# A helical minibinder on an SH3 domain-containing protein

The binder covers a surface of aromatic side chains bordered by acidic and threonine-bearing loops. The target is an SH3 domain-containing protein from Roseibacillus persicicus.

Target sequence: MKKLTANADYEELDRNPLNLQLGQKVTVGEEDTTWPEWIWCQTDNGLSGYVPKNYLDLENSPQATVTNEFDGTILKVSKGEVIESEFELGGWHWCHDDEGKKGWLPNYLFRHALAE

Starting binder, 65 residues: GKYLSEEQVKRQAQKLKLEYAIENDGKSLSEEELKEALDKLIERNKKKGFPNNEEVAELFKKYLQ

Predicted complex (target, then binder):
């Protein structure tokens, strides 16, 4: 785990995070134009969200099979908060806060303002 | 060409606002800065093969606010 400091407030106001189970079937849409390693997915029950392409078998696109359990939760943080990053994937960190809550945060959040 | 989806627009706007906040001590974009940011995003997307239209421009205005 790596310690990172948030350089701005961040909150996703989205309601229900997308969660996917190994072997689950989904329908894929377009890549995220900002983070192209992430692709839009929709489940049979109408839930949707961006998912790392690495977690999907895309051989039969737009039909895909989930190859890794996925938790789509996005963390809320305040500027100056120290966050533990478990790993980075596709421009996002999977993080743990000091209350034990887990979720994604974008790598730009941890950029220094003076990254000259 | 393909037009950007609402979710693609939202993600671009979120990144731009986050980058701005990091560089500007947490501040939001002014009206003038929003116009400049919108022009830059539209131009960059055109270079990548994503044309602009009224619907896309309105979505950017929505999410850059």
């Amino acid at each position: 785990m790596k310690k990172l400091t948030a350089n701005a407030d961040y909150e996703e106001l989205d309601r229900n995070p997308l969660n996917l189970q190994l072997g689950q079937k989904v329908t894929v849409g377009e890549e995220d134009t900002t983070w192209p390693e992430w692709i839009w997915c929709q489940t049979d029950n109408g839930l949707s969200g961006y998912v790392p392409k690495n977690y999907l078998d895309l051989e039969n696109s737009p039909q895909a099979t989930v190859t890794n359990e996925f938790d789509g939760t996005i963390l809320k943080v305040s500027k100056g908060e120290v966050i533990e990053s478990e790993f980075e994937l596709g421009g996002w960190h999977w993080c743990h806060d000091d209350e034990g809550k887990k979720g994604w945060l974008p790598n730009y959040l941890f950029r220094h303002a003076l990254a000259e | 060409g393909k037009y950007l989806s609402e979710e693609q627009v939202k993600r671009q706007a979120q990144k731009l606002k986050l980058e701005y906040a990091i560089e500007n001590d947490g501040k939001s974009l002014s009206e003038e800065e929003l116009k400049e940011a919108l022009d830059k995003l539209i131009e960059r997307n055109k270079k990548k093969g994503f044309p602009n239209n009224e619907e896309v421009a309105e979505l950017f205005k929505k999410y850059l606010q």

The binder's first helix supplies most of the interface, running from target W40 and Y50, past W35, to Y10, Y108 and L109. All structures and changes in binding here come from computation, not measurement. Each variant is compared with the template, the best design so far, and mutation positions always refer to the binder.

## 1. Positions 11, 19 and 23

With R to E at position 11, E to D at 19 and E to P at 23, the binder's hold is predicted to loosen greatly. The template's R11 forms a salt bridge with target D32, while its E19 and E23 rest on target Y108 and A113. The variant cannot be placed reliably. Charge repulsion and a proline-distorted helix are both plausible causes.

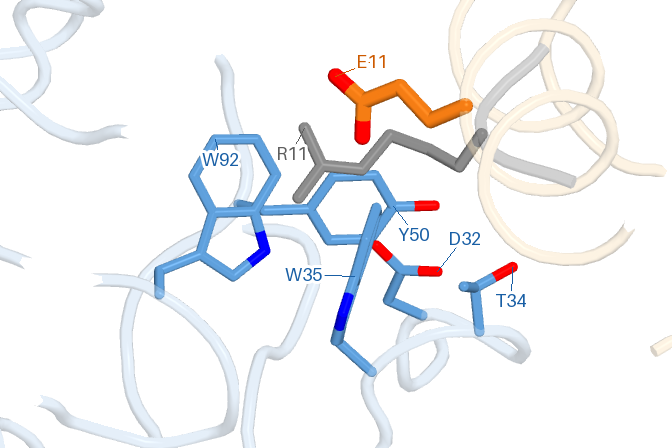
R to E at position 11, overlaid on the template's pose, with the old side chain gray, the new orange, and target residues including D32 and W35 blue. These views use one predicted model apiece and draw its polar contacts as dashes; the discussion ignores those that don't recur across predictions.

## 2. Position 22

The predicted outcome of I to H at position 22 is a large loss of binding. The isoleucine lies against target N7, L109 and A113, and histidine yields no dependable pose. A polar ring probably suits this partly aliphatic patch poorly.

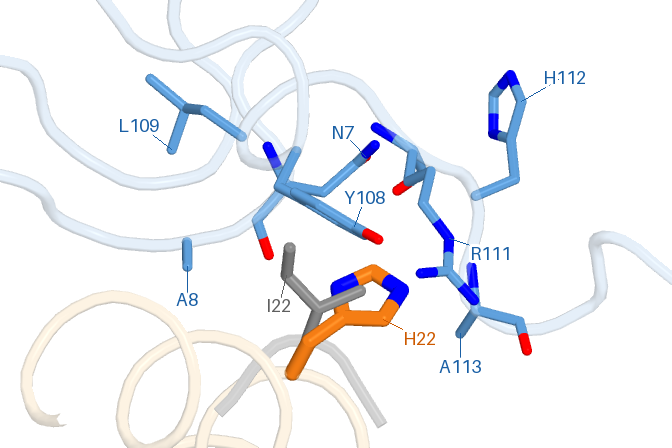
I to H at position 22, overlaid on the template's pose beside target N7, L109 and A113.

## 3. Position 2

After K to Y at position 2, the binder is expected to bind about as before, and the template stays. The salt bridge to target E30 disappears and tyrosine finds no lasting partner, suggesting that this ion pair contributes little.

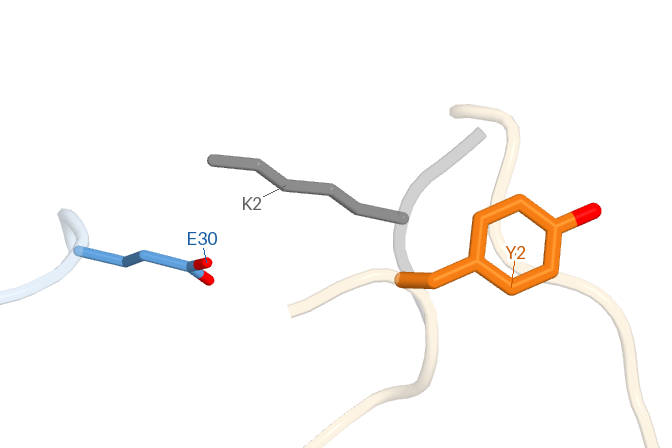
K to Y at position 2, with target E30.

## 4. Positions 8, 15 and 42

Q to D at position 8, K to F at 15 and I to V at 42 give a binder modelled as looser than the template. Its placement is uncertain. The mutations remove side chains that hydrogen-bond to the target, Q8 to the target's E31 backbone and K15 to its Y108, and either loss could matter. Binder I42 has no steady target contact.

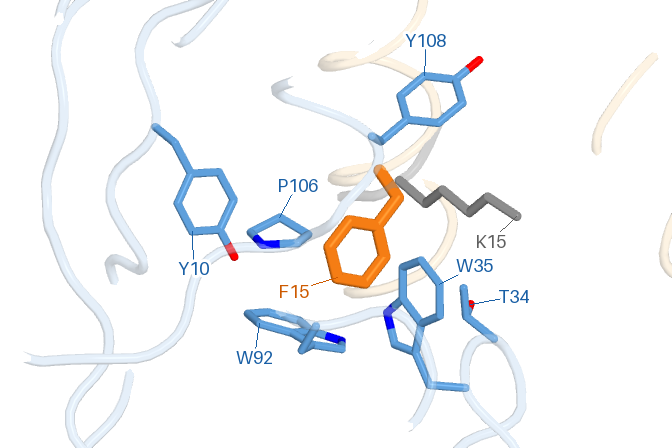
K to F at position 15, with target T34, W35 and Y108.

## 5. Positions 11, 12 and 18

The computed verdict on R to N at position 11, Q to N at 12 and L to N at 18 is a large loss. No convincing pose emerges. Asparagine may be too short to maintain the bonds to target D32 and T33, and too polar to replace leucine against target Y10, Y108 and L109.

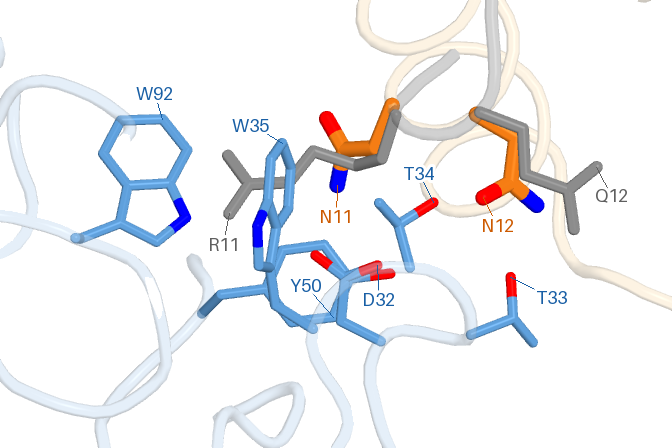
R to N at position 11 and Q to N at 12, overlaid on the template's pose near target D32, T33 and W35.

## 6. Position 11

The predicted effect of R to H at position 11 is strongly favorable, and this variant becomes the template. Histidine trades the salt bridge with target D32 for a hydrogen bond, still meets target W35 and Y50, and no longer reaches W92. A compact ring may fit these aromatics better than a long, flexible cation.

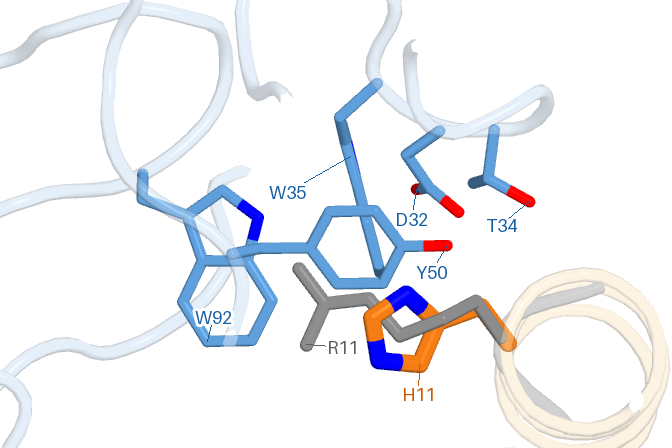
R to H at position 11, with target D32, W35, Y50 and W92.

## 7. Positions 11, 12 and 18

Given H to W at position 11, Q to H at 12 and L to W at 18, the modelled grip weakens sharply. The template's contacts around target D32, T33 and Y108 give way to an undetermined pose, possibly because the larger rings crowd the interface.

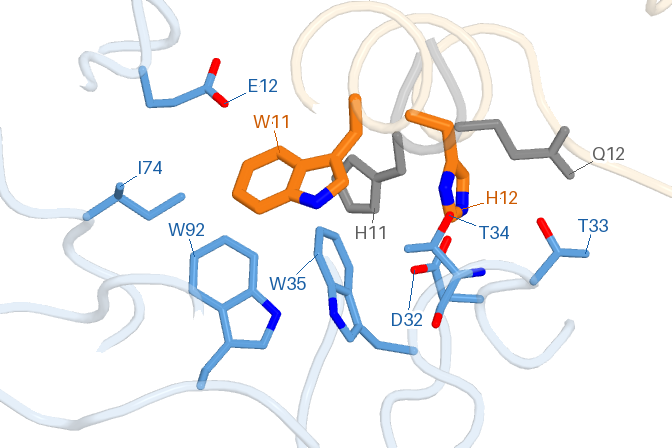
H to W at position 11 and Q to H at 12, overlaid on the template's pose near target D32, T33 and W35.

## 8. Position 7

The result of E to Q at position 7 is a predicted gain in binding, and the mutation is carried forward. Both side chains lie against target W40 and Y50, so the contacts do not explain the gain. Shedding a negative charge near an acidic surface may help.

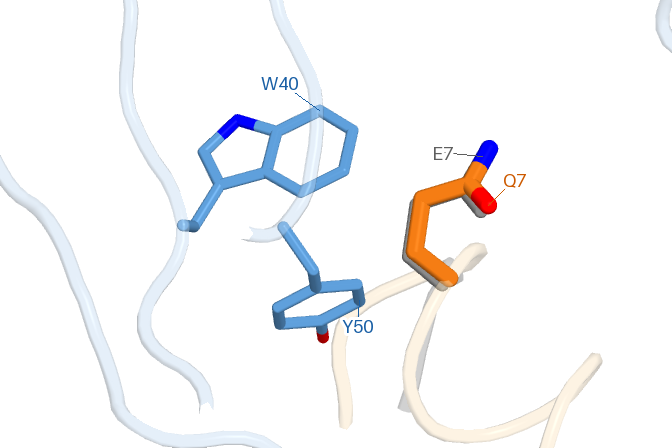
E to Q at position 7, with target W40 and Y50.

## 9. Position 18

With L to F at position 18 in place, computed binding is much the same, and the template stands. Phenylalanine keeps target Y10 and Y108 and exchanges L109 for A8. Binder E19 gains a salt bridge to target R111 while binder I22 loses target L109, so the changes may cancel.

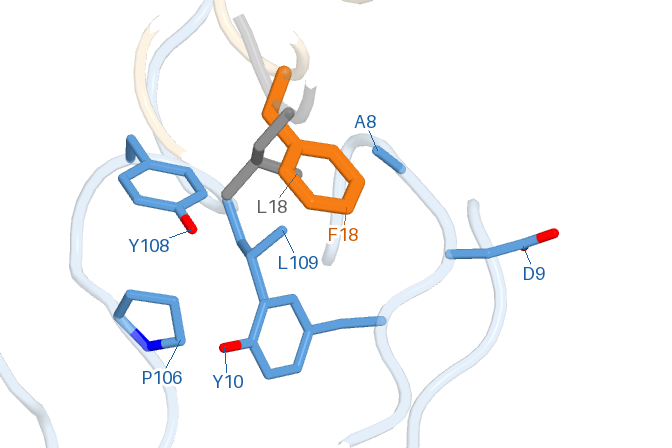
L to F at position 18, with target A8, Y10, Y108 and L109.

## 10. Position 22

I to V at position 22 leaves predicted binding on par with the template and is not adopted here. Valine retains target N7 and L109 and adds Y108, which binder K15 gives up. A smaller branched hydrocarbon apparently suffices.

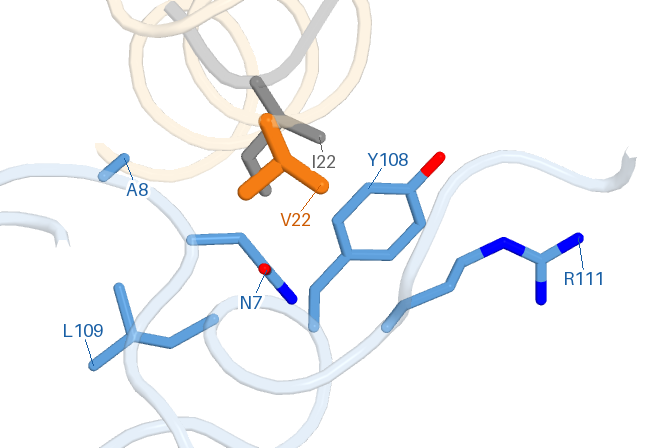
I to V at position 22, with target N7, Y108 and L109.

## 11. Position 15

The prediction for K to I at position 15 is a large loss of binding. Lysine stretches along target T34 and Y108, whereas the variant has no trustworthy pose. Branched isoleucine may lack the necessary reach or charged tip.

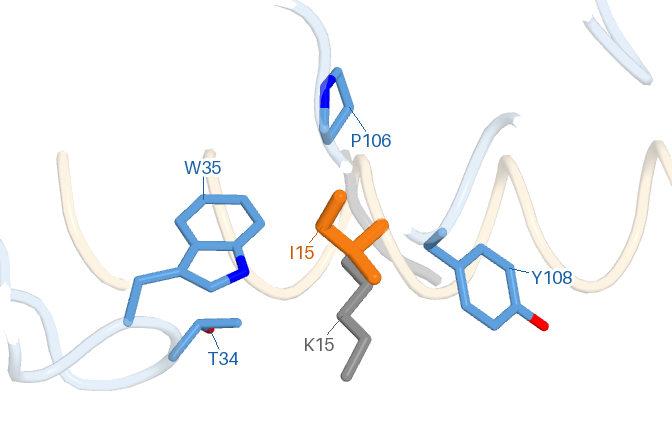
K to I at position 15, with target T34, W35 and Y108.

## 12. Positions 2, 5 and 22

The computed effect of K to R at position 2, S to D at 5 and I to T at 22 is strongly unfavorable. The binding geometry is unresolved. Arginine preserves the charge facing target E30, but aspartate adds an acid near target Y50, and threonine puts a hydroxyl where isoleucine meets target L109. Either could be costly.

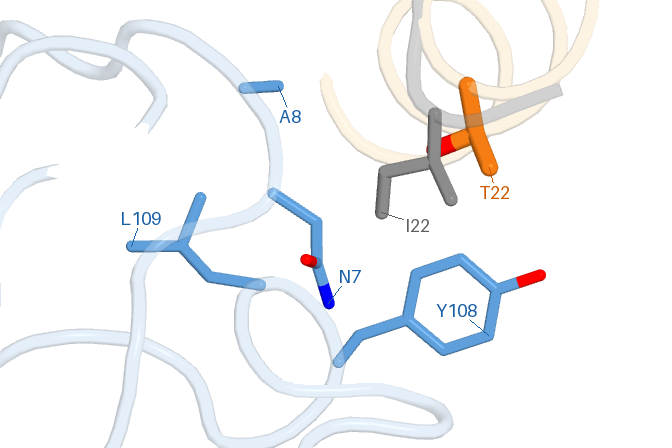
I to T at position 22, overlaid on the template's pose beside target N7 and L109.

## 13. Positions 18, 22 and 34

When L to F at position 18, I to V at 22 and L to A at 34 are combined, the hold is predicted to tighten. All three enter the template. Binder F18 meets target Y10 and Y108, V22 meets target N7 and L109, and Q12 gains a backbone hydrogen bond with target T34. The first two mutations are neutral alone, and position 34, in the second helix, makes no steady target contact. The gain may reflect cooperation or an indirect effect of alanine.

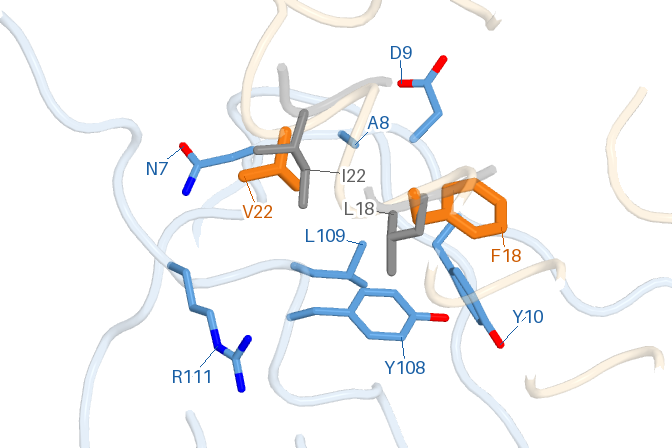
I to V at position 22 and L to F at 18, with target N7, Y10, Y108 and L109.

## 14. Position 12

The expected outcome of Q to T at position 12 is a loss of binding. Threonine keeps the backbone hydrogen bond with target T34, but the other bond moves from target T33 to T34. Glutamine's reach to T33 seems to matter.

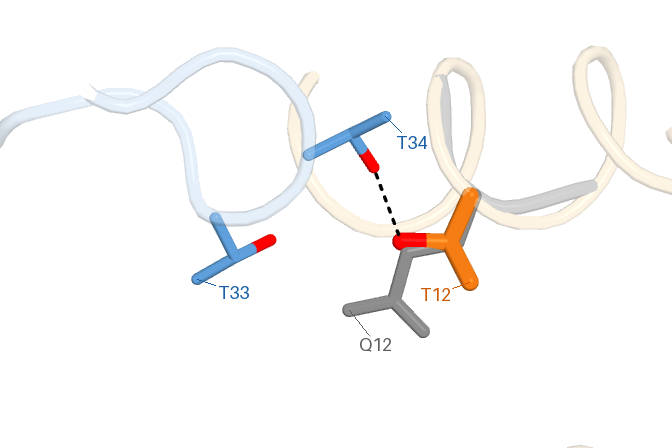
Q to T at position 12, with target T33 and T34.

## 15. Position 11

After H to R at position 11, the binder is predicted to bind far more loosely. Arginine regains target W92 and the salt bridge to D32, while binder Q12 loses its backbone bond with target T34. Histidine thus outperforms arginine in two backgrounds, suggesting that fit outweighs charge here.

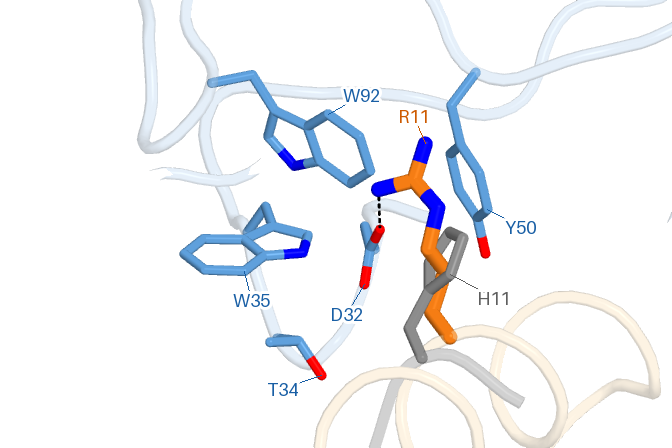
H to R at position 11, with target D32, W35, Y50 and W92.

## 16. Position 10

K to I at position 10 makes modelled binding much weaker than the template's. A salt bridge with target E12 is replaced by nonpolar contact with target L13, apparently a poor substitute on this acidic edge.

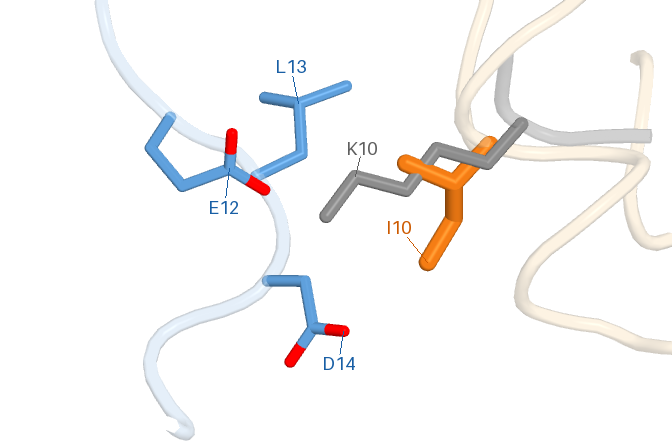
K to I at position 10, with target E12, L13 and D14.

## 17. Positions 5, 14 and 18

The computed verdict on S to N at position 5, Q to L at 14 and F to L at 18 is a large loss. Position 5 still only grazes target Y50. Both leucines contact target Y10, but position 18 and binder K15 lose target Y108, which meets binder V22 and E23 instead. This rearrangement may be responsible, though no mutation can be singled out.

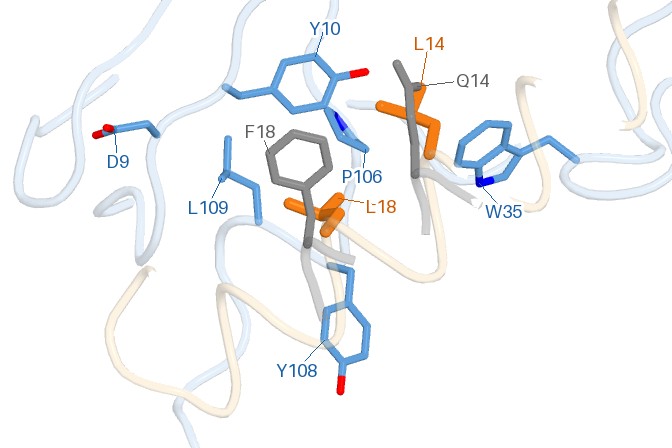
F to L at position 18 and Q to L at 14, with target Y10, P106, Y108 and L109.

## 18. Positions 11, 18 and 19

The predicted effect of H to N at position 11, F to W at 18 and E to D at 19 is highly unfavorable. Without a reliable pose, the causes are conjectural: a ring removed beside target W35, extra bulk against target Y10, or an acid too short to pair with target R111.

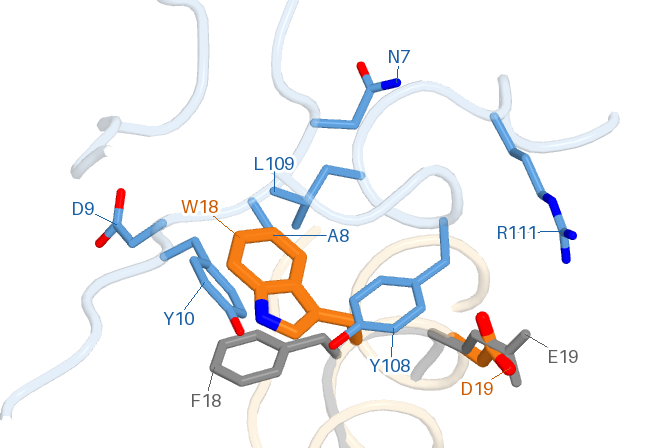
F to W at position 18 and E to D at 19, overlaid on the template's pose near target Y10, Y108 and R111.

## What the target wants

The best design is variant 13, predicted to bind far better than the start, with a confidently modelled interface. It carries E to Q at position 7, R to H at 11, L to F at 18, I to V at 22 and L to A at 34.

Final binder: GKYLSEQQVKHQAQKLKFEYAVENDGKSLSEEEAKEALDKLIERNKKKGFPNNEEVAELFKKYLQ

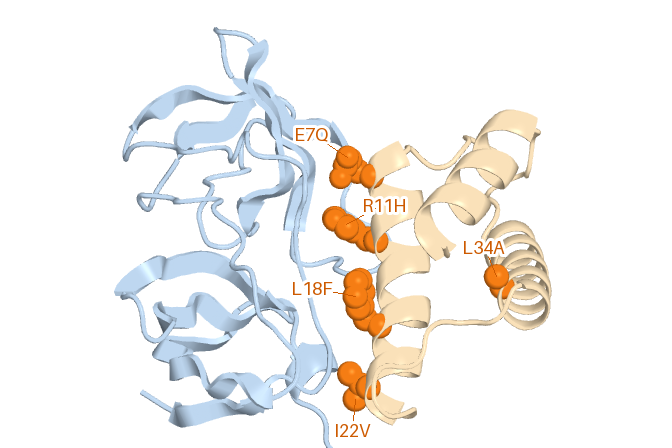
The final complex, with the target pale blue, the binder pale orange and side chains that differ from the start as orange spheres.

The predictions favor a helix with histidine at position 11, set against target D32, W35 and Y50. Around it they prefer neutral glutamine at 7, lysine at 10 to pair with target E12, glutamine at 12 to reach target T33, and lysine at 15 along target T34 and Y108. Farther along they favor hydrophobic side chains, leucine or phenylalanine at 18 and isoleucine or valine at 22, with phenylalanine and valine doing best together with alanine at 34. The salt bridge from position 2 appears dispensable.

They disfavor arginine at 11, isoleucine at 10 or 15, threonine at 12 and histidine at 22. Added acids, tryptophans at the interface and proline within the helix also fare poorly, although that evidence comes only from combined mutations.